The target is an alpha/beta fold hydrolase from Pseudomonadota, possibly a single domain of it.

Target sequence: MSTFLYGAHVHANDIRQHYLRYGGHGPALILVPGITSPAITWGFVAERLGEKYDVYVLDVRGRGLSSSGPELAYDAETCAQDVNAFAAALNLGSYALLGHSMGARFALSAAALRP

Starting nanobody, numbered sequentially along its chain: QVQLQESGGGLVQAGGSLRLSCAASGNTSRIHVMGWYRQAPGKERELVASINSAGYTNYADSVKGRFTISRDNAKNTVYLQMNSLKPEDTAVYYCAAIEVEPGFVLVPVNLPPDYWGQGTQVTVSS

Here is the predicted structure of the unmutated complex.
Amino acid sequence: MSTFLYGAHVHANDIRQHYLRYGGHGPALILVPGITSPAITWGFVAERLGEKYDVYVLDVRGRGLSSSGPELAYDAETCAQDVNAFAAALNLGSYALLGHSMGARFALSAAALRP
Amino acid sequence: QVQLQESGGGLVQAGGSLRLSCAASGNTSRIHVMGWYRQAPGKERELVASINSAGYTNYADSVKGRFTISRDNAKNTVYLQMNSLKPEDTAVYYCAAIEVEPGFVLVPVNLPPDYWGQGTQVTVSS
């Protein structure tokens, strides 16, 4: 049985961020893919995590259905700020981060930047 | 299957120090987050400290500045250095671990552990 719920957009950190939501119950978890992997390609992993968690799979800036273009900044700090602004815009009070490849760097940087 | 074995608990006077160790054995290739929880009599089990394989640490407010978590990835062992101990620190301390798929980094906040140790008693006398 699928745990996929929906895809949506939210405005955060001055861009339009896209995400896919799975599960909807349990602890909140933001999945941060690497910059070469749009959120849709993570369905296998997200479906399984959705059995235990409220999963948000983020499209990092420049990927998938999130804002892109040559005028945006793509440095690691800006991408990390995207993650924190995303969580704030969705009013996620408590959540874990799960990052892969360059997304792991963004997740660790986002955690370090939290006030 | 992973087994966690705690050691280093005991009786200590207030203001003293203890160092807890927890070794993971079995199929440890997916162990990413290790940490310590404690349960005082009549209270809920609470997170004390955690550390992931990338070195990111998280501490309960009540122990910040007094306790330090560290990890030896080669030995699959986590340590908790407990300084300036108080009677309020008296509890059973449990080692805990979370598995993740290879290639992922987890920054946990109150996620339920996959594995628990049997616990080690820490008693701080006044």
């Amino acid at each position: 049985m699928s745990t996929f719920l929906y895809g949506a957009h939210v405005h955060a950190n001055d861009i339009r961020q896209h995400y896919l939501r799975y599960g909807g119950h349990g602890p909140a978890l933001i999945l941060v893919p690497g910059i070469t992997s749009p959120a849709i390609t993570w369905g296998f992993v997200a479906e399984r995590l959705g059995e235990k968690y409220d999963v948000y799979v983020l499209d990092v800036r420049g990927r998938g259905l999130s804002s892109s273009g040559p005028e945006l900044a793509y440095d690691a700090e800006t991408c990390a700020q995207d993650v924190n602004a995303f969580a704030a815009a969705l009013n996620l009070g408590s959540y874990a981060l799960l990052g892969h490849s360059m997304g792991a760097r963004f997740a660790l940087s986002a955690a370090a930047l939290r006030p | 299957q992973v087994q966690l074995q705690e050691s280093g608990g005991g009786l200590v006077q207030a203001g003293g120090s203890l160092r807890l160790s927890c070794a993971a054995s079995g199929n440890t290739s997916r162990i990413h987050v290790m940490g310590w929880y404690r349960q005082a009599p009549g209270k809920e089990r609470e997170l004390v400290a955690s550390i992931n394989s990338a070195g990111y640490t998280n501490y309960a407010d009540s122990v910040k500045g007094r306790f330090t978590i560290s990890r030896d990835n080669a030995k699959n062992t986590v340590y908790l250095q407990m300084n300036s101990l108080k009677p309020e620190d008296t509890a059973v301390y449990y080692c805990a671990a979370i598995e993740v798929e290879p290639g992922f980094v987890l920054v946990p906040v109150n996620l339920p552990p996959d594995y628990w140790g049997q616990g080690t008693q820490v008693t701080v006398s006044s």

All structures and binding changes here are computed predictions, not measurements.

Q: The starting nanobody is the first parent, or best design so far. What does V to M at position 109, in its CDR3 loop, do?

A: Predicted affinity is about unchanged, and the parent stays. Both side chains rest against target Y95, so methionine's extra length seems to add little.

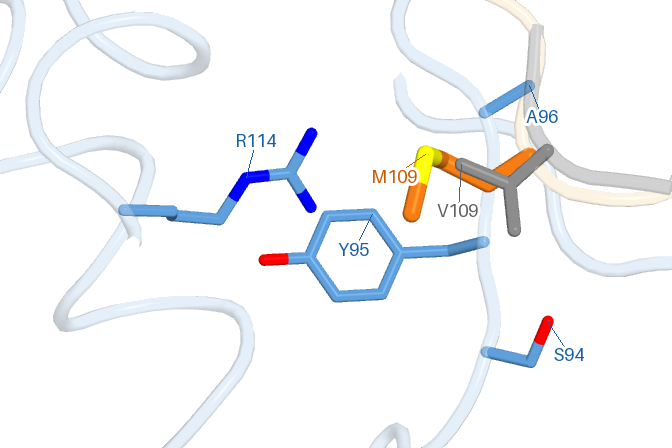
V to M at position 109, with the old side chain gray, the new one orange, and target S94, Y95, A96 and R114 blue. These views use one predicted model apiece and draw its polar contacts as dashes; the text follows the consensus of the predictions, so the two can differ.

Q: What follows from three CDR3 mutations, G to F at position 103, F to Y at 104 and V to I at 105?

A: The variant ranks far worse and is dropped. In the parent, F104 nestles among target L31, W42, L98 and H100, while V105 touches target A104 and L108 and forms a backbone hydrogen bond with target G99. The variant cannot be placed reliably, so its contacts are unknown.

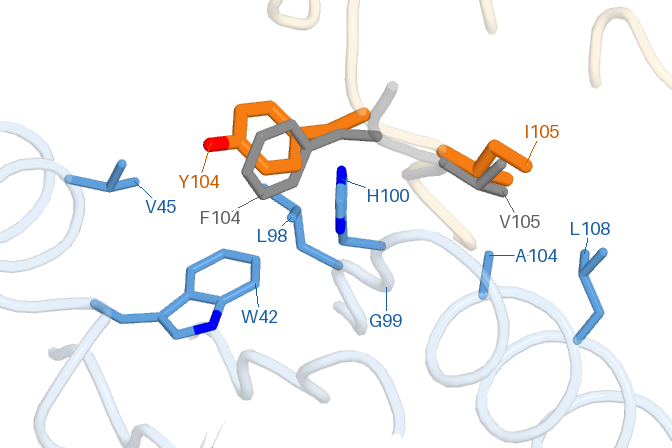
F to Y at position 104 and V to I at 105, near target W42, L98, H100 and L108.

Q: What about G to S at position 103, F to E at 104 and V to Y at 105?

A: This design is much less likely to bind, by the model, and is set aside. Its placement is uncertain. Burying a charge where F104 sat could be costly, as could crowding the target helix beside V105.

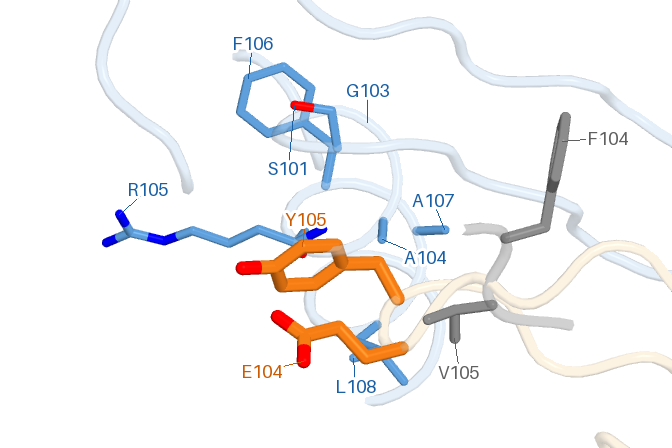
V to Y at position 105 and F to E at 104, overlaid on the parent's pose near target S101, A104 and L108.

Q: How does G to F at position 103 fare alone?

A: It ranks worse, so glycine stays. The parent's G103 only grazes target G99, H100 and S101, and the variant has no dependable binding geometry. The loop may need glycine's small size or backbone freedom.

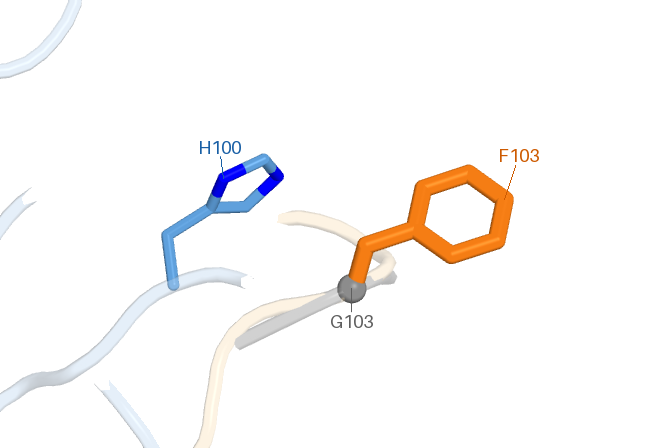
G to F at position 103, beside target H100.

Q: What is the effect of N to D at position 110, in CDR3?

A: Predicted affinity rises, and this design becomes the parent. Neither residue holds a lasting contact with the target, so direct contacts do not explain the gain. The added negative charge might influence the loop's shape.

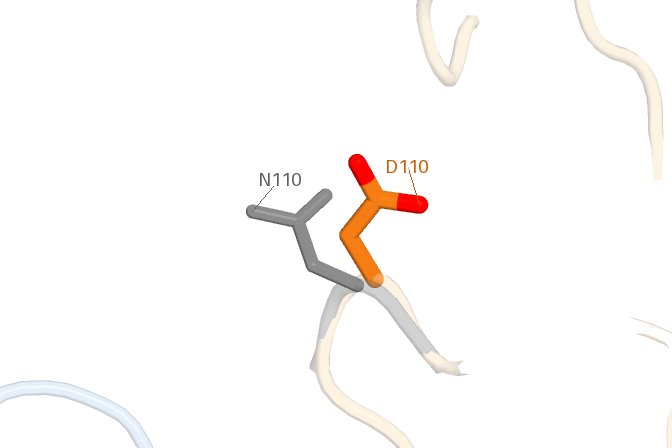
N to D at position 110, with no target residue near enough to draw.

Q: With D110 in place, what does E to P at position 101 do?

A: The mutation is computed to be unfavorable and is not kept. The parent's E101 has no stable partner, whereas proline meets target V45 and L49, and binder V100 now reaches target L98. Stiffening CDR3 or losing the charge may cost more than these contacts return.

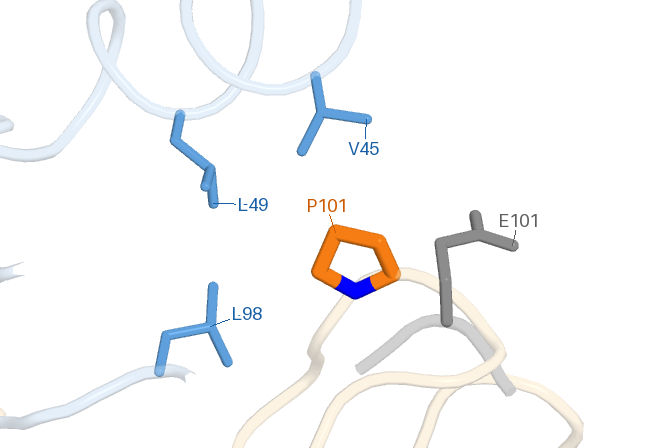
E to P at position 101, with target V45, L49 and L98.

Q: How does a step combining G to K at position 103, F to Y at 104 and V to L at 107 turn out?

A: Predicted affinity falls sharply, and the parent stands. Its G103 and V107 form backbone hydrogen bonds with target S101 and L97, respectively, and V107 lies against target L97, L108 and A111. Larger side chains might upset this close pairing, but the variant gives no trustworthy structure to check.

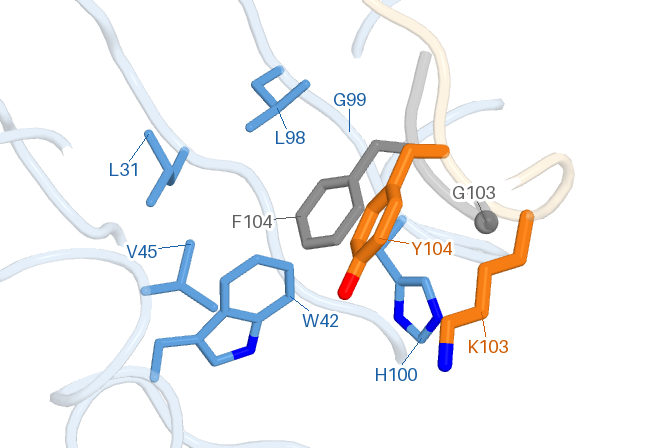
F to Y at position 104 and G to K at 103, near target L31, W42, L98 and H100.

Q: And G to S at position 103, with V to I at both 107 and 109?

A: A much weaker binder is expected, so none is adopted. The parent's V109 sits on target Y95 and A96, while the variant's contacts are unresolved. Both isoleucines preserve hydrophobic character, but their effect cannot be separated from the loss of glycine.

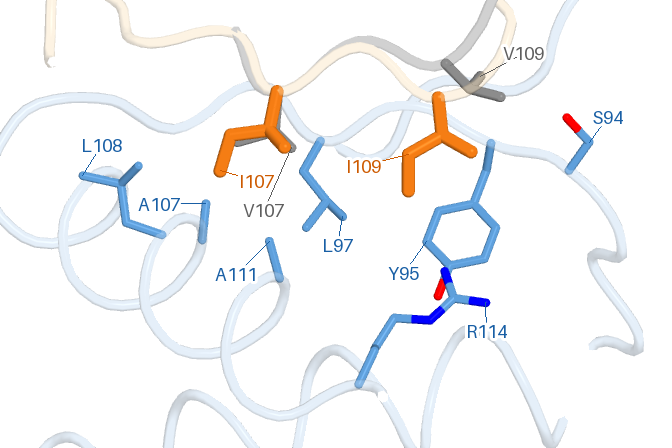
V to I at positions 107 and 109, near target Y95, L97, L108 and A111.

Q: What comes of G to A at position 103, V to G at 109 and P to F at 112?

A: The combination ranks far worse and is discarded. No clear binding mode emerges. It removes the side chain lying on target Y95 and A96 and a proline that brushes target P27, and all three mutations could alter the loop's flexibility.

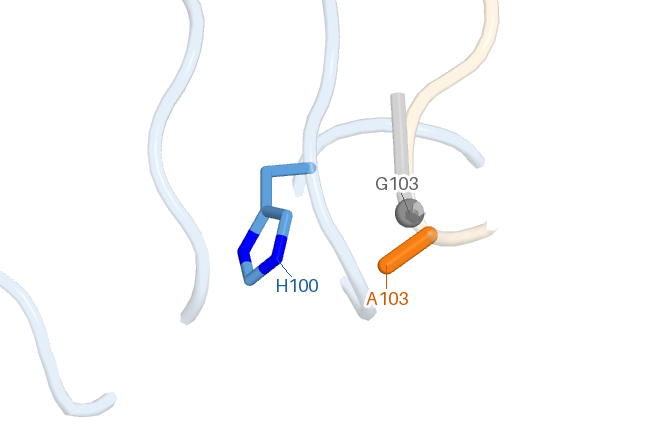
G to A at position 103, beside target H100.

Q: What does P to I at position 112 do by itself?

A: Predicted affinity falls, and proline is retained. Isoleucine makes fuller contact with target P27 than proline does, so proline's value may lie in shaping CDR3.

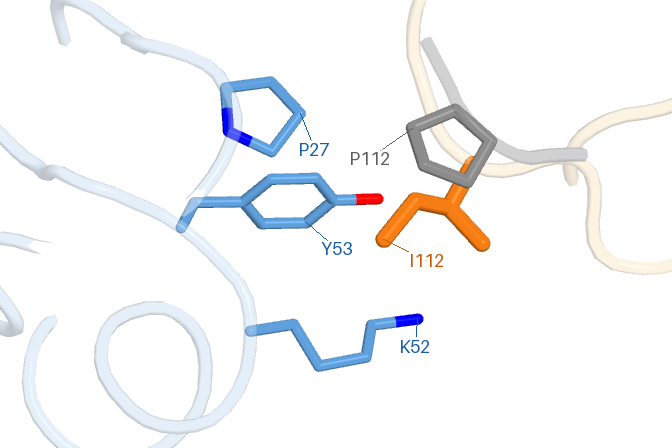
P to I at position 112, with target P27, K52 and Y53.

Q: How do F to Q at position 104, L to D at 106 and V to R at 109 compare with the parent?

A: Together they are computed to be strongly unfavorable and are left behind. The parent's F104 and L106 both cover target L98, and the variant finds no reliable fit. Polar and charged groups probably suit this hydrophobic strand poorly.

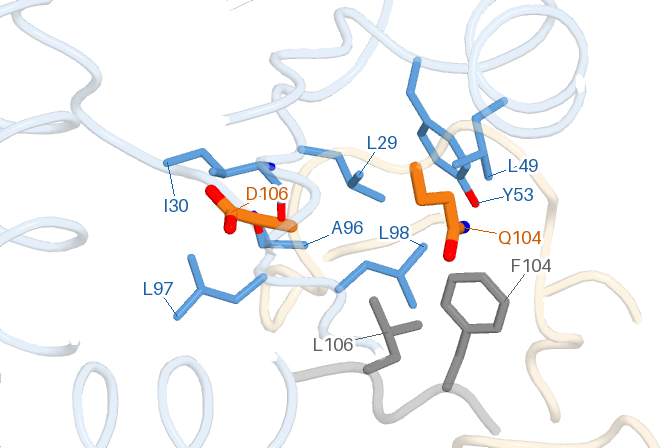
F to Q at position 104 and L to D at 106, overlaid on the parent's pose near target L29, A96 and L98.

Q: What happens with G to N at position 103 alone?

A: Binding becomes far less likely, by the model, and the parent is unchanged. Asparagine keeps the backbone hydrogen bond to target S101, so the contacts leave the loss unexplained. Any side chain here may crowd or strain the loop.

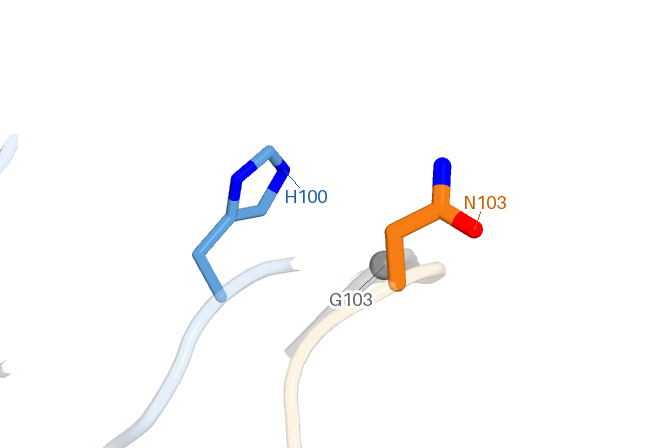
G to N at position 103, beside target H100.

Q: What about L to E at position 106, V to F at 109 and P to R at 112?

A: Predicted affinity drops steeply, and the step is not kept. The parent's contacts with target L98, Y95 and A96 give way to an uncertain arrangement. A charge against target L98 is one plausible cause, though it is not tested alone.

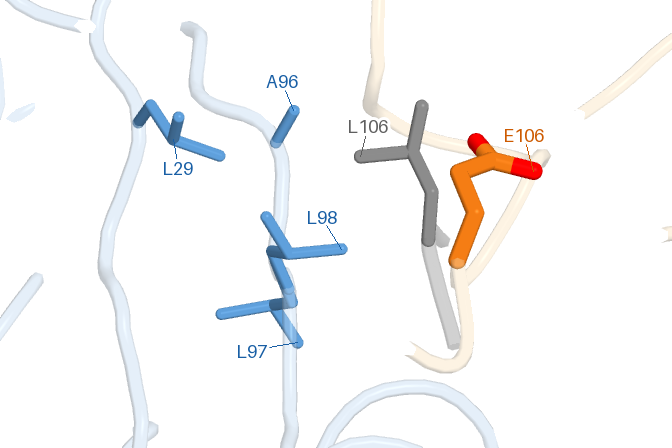
L to E at position 106, with target L29, A96, L97 and L98.

Q: Where do F to Y at position 104, V to W at 107 and P to I at 112 leave the design?

A: It ranks far below the parent, which stays. The complex cannot be modelled with confidence. Tryptophan may be too bulky for valine's place between target L97 and A111, and the mutation at 112 is already unfavorable alone.

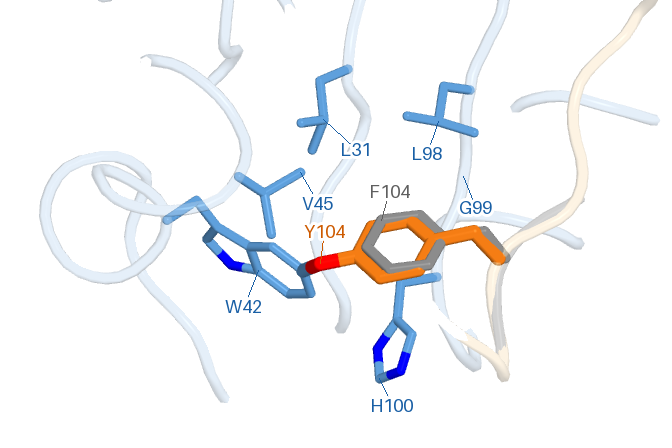
F to Y at position 104, among target L31, W42, L98 and H100.

Q: What results from G to Y at position 103, F to K at 104 and L to A at 111?

A: The variant is expected to be a far weaker binder and is dropped. Its position on the target is unclear. Besides losing glycine, it trades an aromatic ring for a charge and shortens the leucine touching target P27 and A96, any of which could hurt.

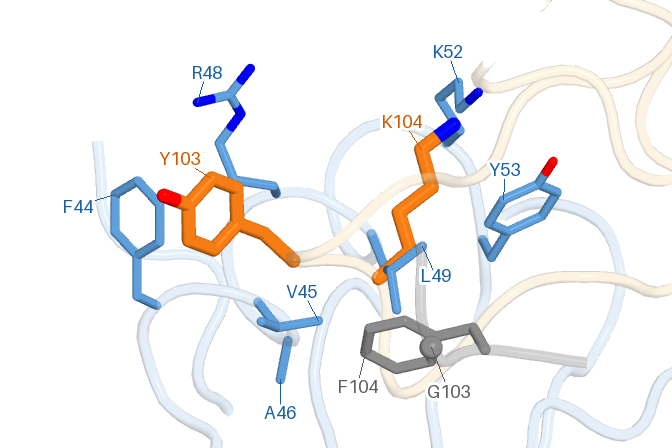
F to K at position 104 and G to Y at 103, overlaid on the parent's pose near target V45, R48 and L49.

Q: And G to T at position 103, F to R at 104 and L to E at 111?

A: These too are computed to be highly unfavorable, and the parent remains. Again no convincing complex is predicted. Two hydrophobic contact residues become charged, which may compound the loss of glycine.

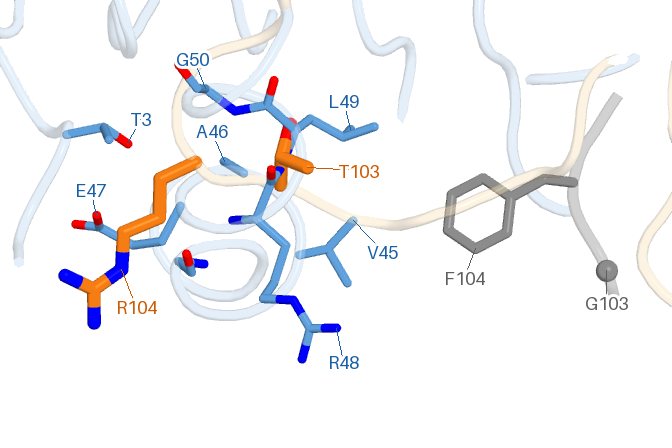
F to R at position 104 and G to T at 103, overlaid on the parent's pose near target V45, E47 and R48.

Q: What follows from I to V at position 31 and H to D at 32, both in CDR1, with L to T at 111?

A: The design ranks better and becomes the parent. Neither CDR1 position steadily touches the target, before or after. T111 keeps leucine's contact with target P27, gives up target A96, and both touches and hydrogen-bonds to target Y53. Elsewhere, binder E101 gains a salt bridge to target R48, and binder V100 and V109 reach target L98 and P27, respectively. The loop may be seated better, but no single mutation can be credited.

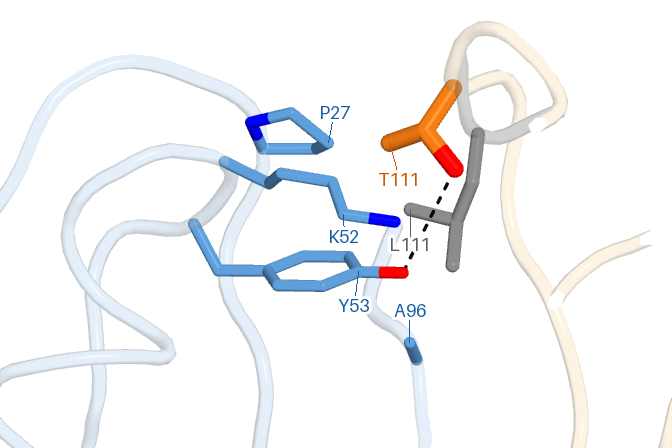
L to T at position 111, with target P27, K52, Y53 and A96.

Q: From this parent, what does T to I at position 111 do?

A: Predicted affinity holds about level, so threonine stays. Isoleucine still leans on target Y53 but loses the hydrogen bond and the contact with target P27. That bond therefore seems dispensable.

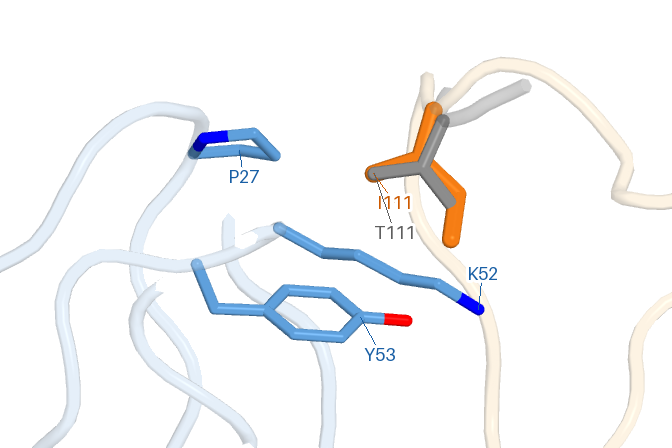
T to I at position 111, with target P27, K52 and Y53.

The best design overall carries I to V at position 31, H to D at 32, N to D at 110 and L to T at 111. It ranks far better than the start, and its interface is predicted with confidence.

Final sequence: QVQLQESGGGLVQAGGSLRLSCAASGNTSRVDVMGWYRQAPGKERELVASINSAGYTNYADSVKGRFTISRDNAKNTVYLQMNSLKPEDTAVYYCAAIEVEPGFVLVPVDTPPDYWGQGTQVTVSS

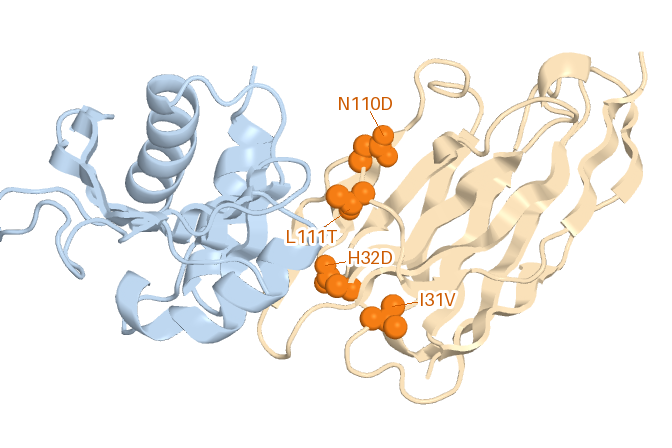
The whole final complex, with the target pale blue, the binder pale orange and side chains that differ from the start as orange spheres.

The predictions favor a CDR3 that runs along the target's strand, with binder G103, V105 and V107 hydrogen-bonded backbone to backbone with target S101, G99 and L97. Hydrophobic side chains surround this pairing: F104 in the patch around target W42, L106 on target L98, and compact valines at 105 and 107 against a target helix that CDR2 residues A54 and Y56 also touch. Binder position 109 accepts valine or methionine, and 111 accepts threonine or isoleucine.

Acidic residues appear welcome outside this core. Binder E101 and D114 pair with target R48 and K52, and both improving steps add an aspartate, though neither aspartate has a steady target contact.

The predictions argue most directly against replacing binder G103 and against proline at 101 or isoleucine at 112, even where contacts are gained. They also disfavor charge at 104 or 106 and extra bulk at 105 or 107, although that evidence comes only from combined mutations.